# A minibinder on a β-strand edge of UPF0225 protein NCTC10616_02018

The starting design is a 63-residue minibinder that lays its fourth β-strand alongside a strand of its target, the UPF0225 protein NCTC10616_02018 from Pseudomonadota. Nothing here is measured: all structures and outcomes are computed predictions.

Target sequence: MNTHHTPPCPCGSGTSYAGCCRPLHLRHILPATAETLMRARYSAYVLHLIDYIVATTVPAQQAFLDAAELMQWSIGTEWLGLNVIAHRNFGKQHAQVEFEACFRDGQHRSAHHELSGFVNIGGQWYFIDPTVPHPAMKQPCICGSGKKFKACCGKYLQPAA

Starting binder: MIIKRRVEVTYKNRKFYVDVEHDTDTGDELFRVYTEDGYAAGSMLFFDDYPSPRRVVKRFVLN

Predicted structure:
């Protein structure tokens, strides 16, 4: 019996990596939902698959990402688990996923909480990175739809309190 | 009791605002990171540690 050779998926889904995120990382299938994408991105960070992180970020934002620094972050972090709190769809093209990722930074444990926005472009889900430069609110949206940013992807980034 | 402060951080020529809540009873610190454009990047809770706001911003920008 070879159950010990089927490691669990790092995303915490409760299934094996081979049956959960691996087909997504190999690009054999696309995530069906934003939550599935978020789980696959978490697993990619755990497994240091930074090409997957870059490829699944909104294409217009990818040039702002530093793959070498993302690799250093991925390798230098002790990943302690993922808890998906909520997933909400907004029509067919937008979603938000609320999650908590636990990690160890040196000797101290931390909990990272985020409400992340996602957009579907051409049948594929992408993460909307809130920390990279954005177009002005009245300029065309990063998704390529031609809508103003504020009325499109900008709606699904969390406003400051 | 909760002590609150806001710190401005510049990282890679981009400005961020970090709200820090220190719980004097537990020693925990909660960091909420905001972009200059007014978007919330998320929050991090640190147990028994006091990282700098710049270190926290770095983790969000690389994430």

Binder residues Ser43, Leu45 and Phe47 pair backbones with the target's His113, Ala111 and Arg109. The binder loop from Gly38 to Ala40 meets the target's C-terminal tail, while the binder's helix rests against target Trp73, Phe103 and Asp105. Below, residues numbered above 63 belong to the target, and the rest are the binder's unless stated otherwise.

## Around the paired strands

The p.Arg14Tyr and p.Gly38Ile mutant is predicted to bind far more weakly than the start. Originally, Arg14 on the second strand hydrogen-bonds to the Thr131 backbone, and Gly38 pairs backbones with Ala160. The mutant cannot be placed reliably, so neither replacement can be singled out.

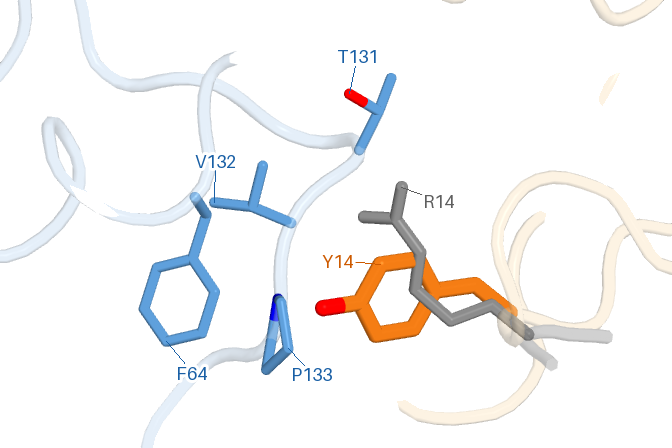
p.Arg14Tyr near target Thr131 and Pro133, with the old side chain gray, the new one orange and target residues blue. Here and below, any dashes link polar atoms that lie close in one sampled model; only those that persist from model to model count as bonds in the text.

Under p.Tyr50Ala and p.Arg55Lys, the modelled interface becomes stronger. Loop residue Tyr50 has no lasting target contact, and alanine only grazes His108. In the helix, Arg55's salt bridge to Asp105 fades to a light touch. These local changes do not explain the gain, though Val61 and Asn63 now reach Thr131. Both replacements enter the running best.

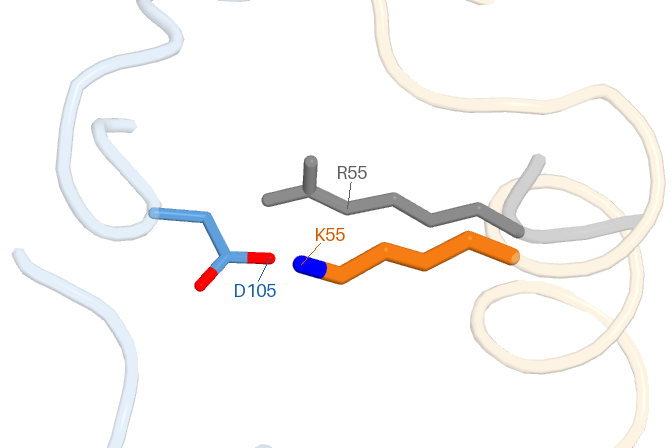
p.Arg55Lys beside target Asp105.

For p.Asp49Asn, the prediction is essentially no change from the running best. This loop position hydrogen-bonds to His108 through its backbone, which works with or without the side chain's charge.

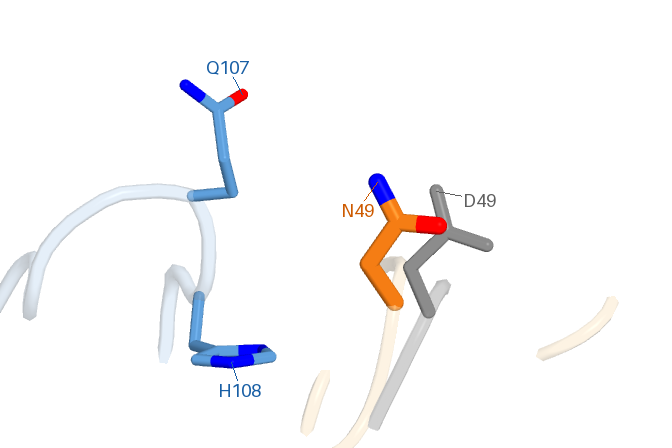
p.Asp49Asn beside target Gln107 and His108.

## The helix and its neighbours

Together, p.Ala41Val and p.Asn63Arg appear to have little effect on predicted binding. On the fourth strand, valine settles against Thr131, which alanine only brushes. At the binder's end, arginine gives up Asn63's Thr131 hydrogen bond and nearby packing for glancing contacts. A gain and a loss may cancel, and neither replacement is kept.

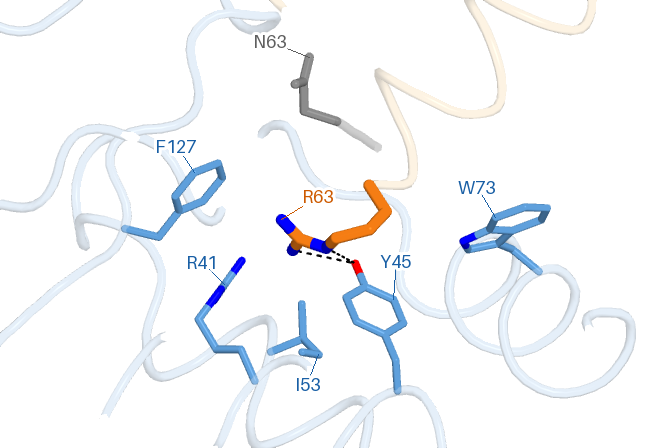
p.Asn63Arg near target Tyr45, Trp73 and Phe127, with the old binder laid onto the new pose.

The p.Ala41Glu and p.Ala50Thr mutant is expected to bind far more weakly than the running best. Position 50 still only grazes His108. Glu41 gains packing against Pro130 but brings its negative charge close to Glu114, so repulsion is a plausible cause, although the replacement is not tested alone.

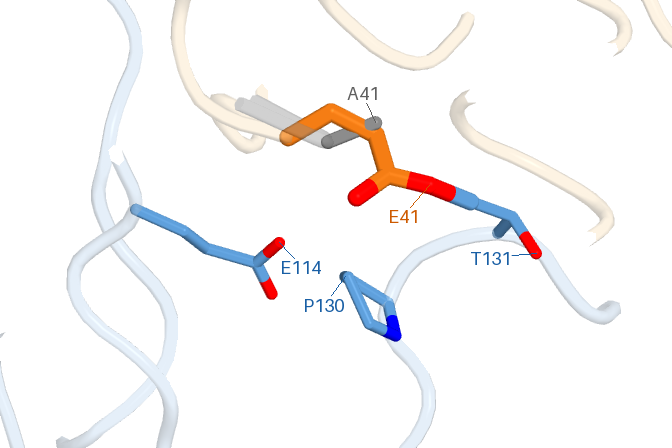
p.Ala41Glu among target Glu114, Pro130 and Thr131.

Under p.Phe60Ala and p.Leu62Val, the computed interface becomes neither stronger nor weaker. The helix loses Phe60's packing against His112, while valine preserves leucine's contacts with Glu69, Leu70 and Trp73. The ring at position 60 seems dispensable, at least in this pairing.

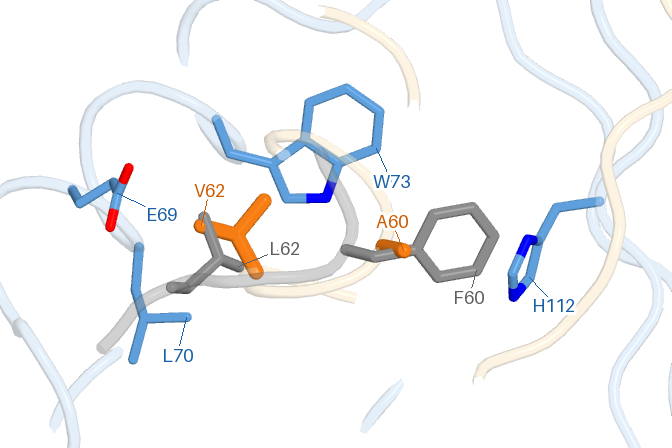
p.Leu62Val and p.Phe60Ala with target Glu69, Leu70, Trp73 and His112.

For p.Arg59Val with p.Phe60Tyr, the prediction is a regression from the running best. Tyrosine meets His112 as phenylalanine does. Valine still touches Trp73 but loses arginine's packing and salt bridge with Asp105, perhaps because it is too short to span this patch.

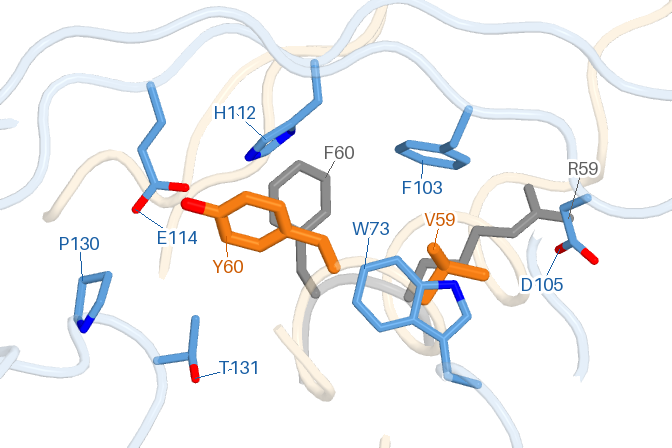
p.Phe60Tyr and p.Arg59Val near target Trp73, Phe103, Asp105 and His112.

Combining p.Ala40Leu and p.Leu62Pro appears to impair predicted binding severely. Beforehand, Ala40 pairs backbones with Gln158 and Leu62 lies against Glu69, Leu70 and Trp73; afterwards, no dependable binding arrangement emerges. Proline lacks a backbone NH and may disturb the helix, but its effect cannot be separated from leucine's.

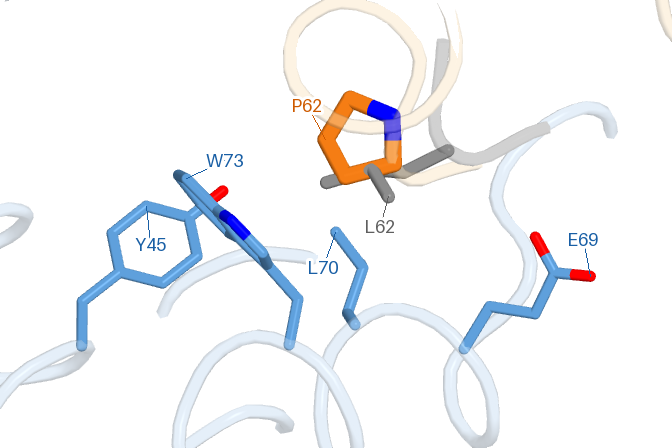
p.Leu62Pro near target Tyr45, Glu69, Leu70 and Trp73.

## The target's tail and the Thr131 loop

The p.Tyr39His mutant is predicted to bind more weakly than the running best. Tyr39 reaches from its loop to His134, Phe149 and Leu157, whereas histidine retains only Leu157. The smaller, more polar ring probably fills this largely hydrophobic site less well.

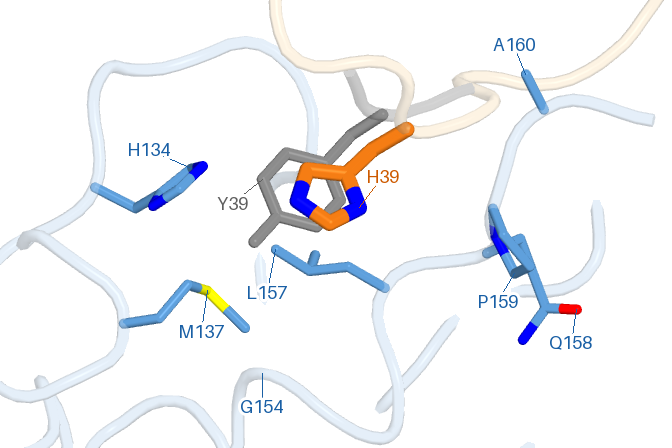
p.Tyr39His near target His134, Met137 and Leu157.

Under p.Arg14Glu, the modelled interface becomes weaker. Arginine hydrogen-bonds to the Thr131 backbone and rests on Pro133, while glutamate merely skims Pro133. It is shorter and cannot donate a hydrogen bond to a backbone carbonyl, which may explain the loss.

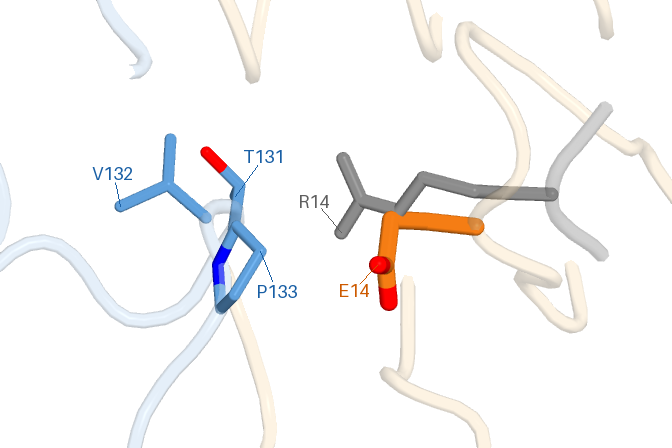
p.Arg14Glu beside target Thr131, Val132 and Pro133.

For p.Ala40Tyr, the computed result is level with the running best. Tyrosine adds a hydrogen bond to His113 and packing along that strand, but its backbone partner shifts from Gln158 to Leu157, and Tyr34 and Gly38 let go of Ala160. The new contacts seem to be paid for with old ones.

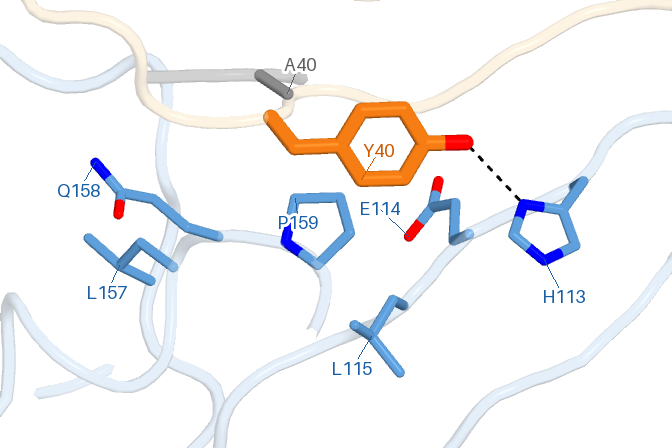
p.Ala40Tyr among target His113, Glu114, Leu157 and Gln158.

The p.Ala40Met replacement appears to leave predicted binding unchanged. Methionine keeps alanine's backbone bond and packing with Gln158, and its extra length finds no new partner. Ala40 stays.

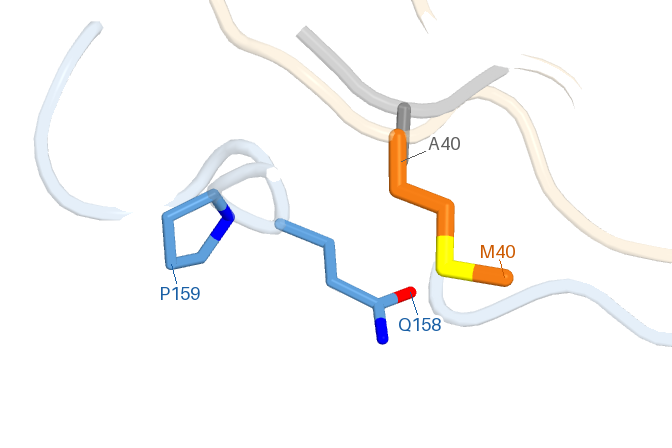
p.Ala40Met beside target Gln158 and Pro159.

## The binder's sheet and adjoining loops

The p.Phe46Tyr mutant is expected to bind on par with the running best. Either ring lies against His108 and Ser110 from the fourth strand, and the added hydroxyl picks up no hydrogen bond to the target.

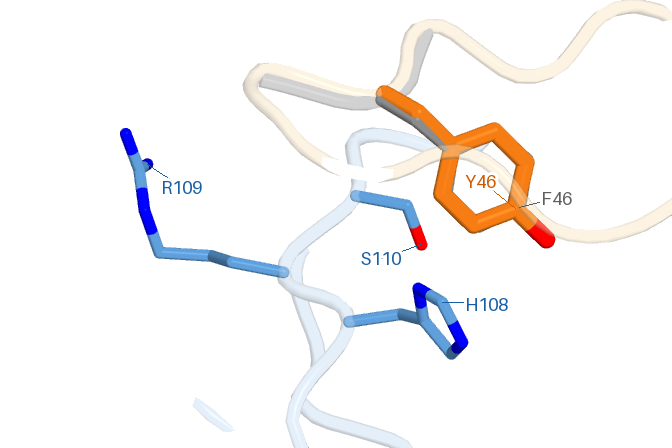
p.Phe46Tyr along target His108, Arg109 and Ser110.

Under p.Arg14Phe and p.Asp37Val, the predicted interface weakens. Loop position 37 hardly meets His134 in either form. Phenylalanine preserves the Pro133 packing but loses the Thr131 hydrogen bond, which again suggests that arginine's polar tip matters.

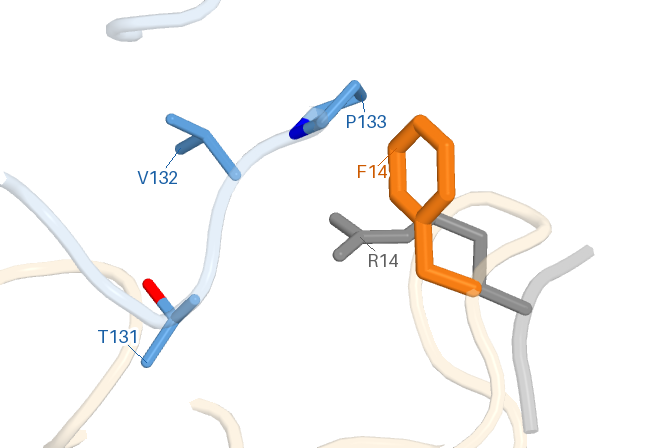
p.Arg14Phe beside target Thr131, Val132 and Pro133.

For p.Ser43Leu with p.Met44Leu, the prediction is a step back from the running best. Leu43 keeps the strand's backbone bond to His113 and adds packing there. Leu44 holds His112 but loses methionine's contact with Phe103, and Phe60 shifts from His112 toward Phe103. Methionine's unbranched reach may fit better, though either replacement could be responsible.

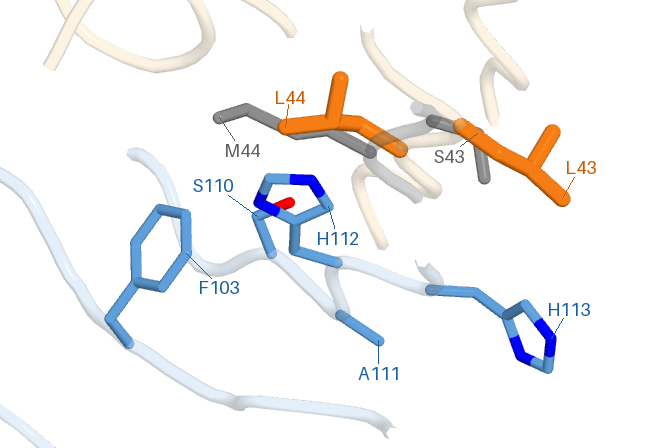
p.Met44Leu and p.Ser43Leu near target Phe103, His112 and His113.

Together, p.Arg14Thr and p.Ala40Trp appear to impair modelled binding greatly. Threonine loses arginine's hold on Thr131 and Pro133. Trp40 lies against Glu114 and Pro130 in place of pairing with Gln158, and neighbouring contacts with Leu157 and Ala160 vanish. The large drop may reflect two attachment points loosening at once.

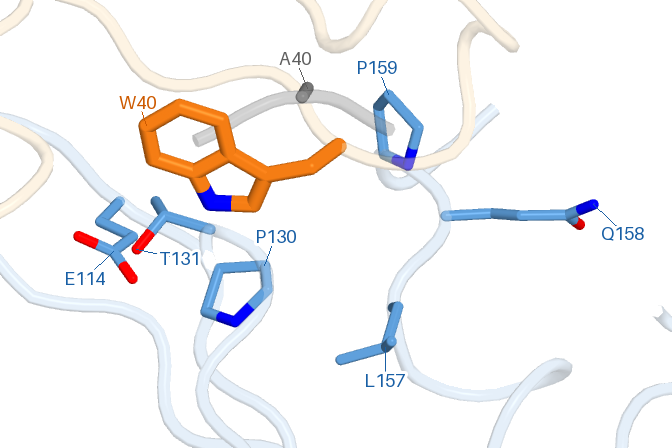
p.Ala40Trp near target Glu114, Pro130, Leu157 and Gln158.

## The surfaces around Phe149 and Trp73

The p.Tyr39Trp and p.Asp49Phe mutant is predicted to bind more strongly than the running best. Tryptophan keeps tyrosine's partners and adds Met137, Gly154, Gln158 and Pro159, while Phe49 retains the backbone bond to His108. Better filling by the larger ring at position 39 would fit the earlier loss with histidine, but tryptophan is not tested alone. Both replacements are carried forward.

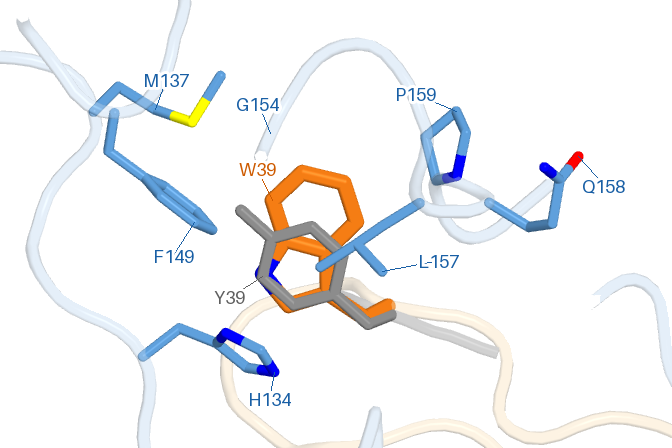
p.Tyr39Trp among target His134, Met137, Phe149, Leu157 and Pro159.

Under p.Arg59Met, the computed interface becomes stronger. In the running best, arginine lies against Phe103 and forms a salt bridge with Asp105. Methionine gives up the charge pair but packs against both residues and Trp73. A long, flexible, nonpolar side chain probably suits this aromatic patch, offering reach that valine lacks. The replacement is kept.

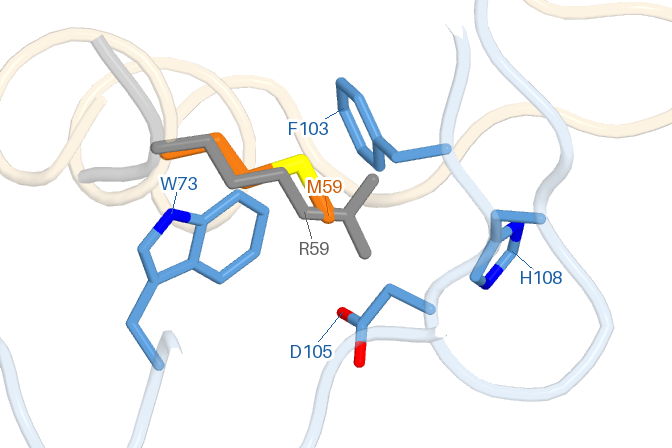
p.Arg59Met near target Trp73, Phe103 and Asp105.

## The whole interface

The best design of the series carries p.Tyr39Trp, p.Asp49Phe, p.Tyr50Ala, p.Arg55Lys and p.Arg59Met. It ranks far above the start, and its interface is predicted with confidence.

Final binder: MIIKRRVEVTYKNRKFYVDVEHDTDTGDELFRVYTEDGWAAGSMLFFDFAPSPRKVVKMFVLN

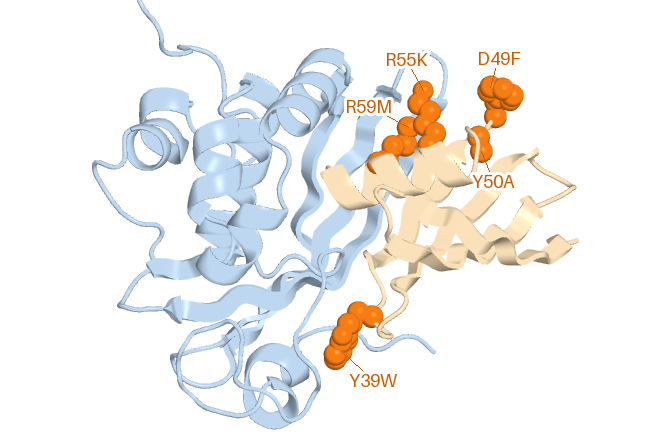
The final complex, with the target pale blue, the binder pale orange and side chains that differ from the start as orange spheres.

The predictions favor a binder anchored by backbone pairing: positions 43, 45 and 47 along the target's strand, and Gly38 and Ala40 along its tail. Around that frame, they favor a large aromatic ring at 39, arginine at 14 to reach the Thr131 backbone, and methionine at 59, and possibly at 44, against the target's aromatic side chains. Positions 46 and 49 are more forgiving, and 40 accepts methionine or tyrosine without benefit.

They argue against a small polar ring at 39 and against giving up Arg14. Less certainly, since these come from paired replacements, they disfavor negative charge at 41 beside target Glu114, isoleucine at 38, tryptophan at 40, a short side chain at 59 and proline at 62.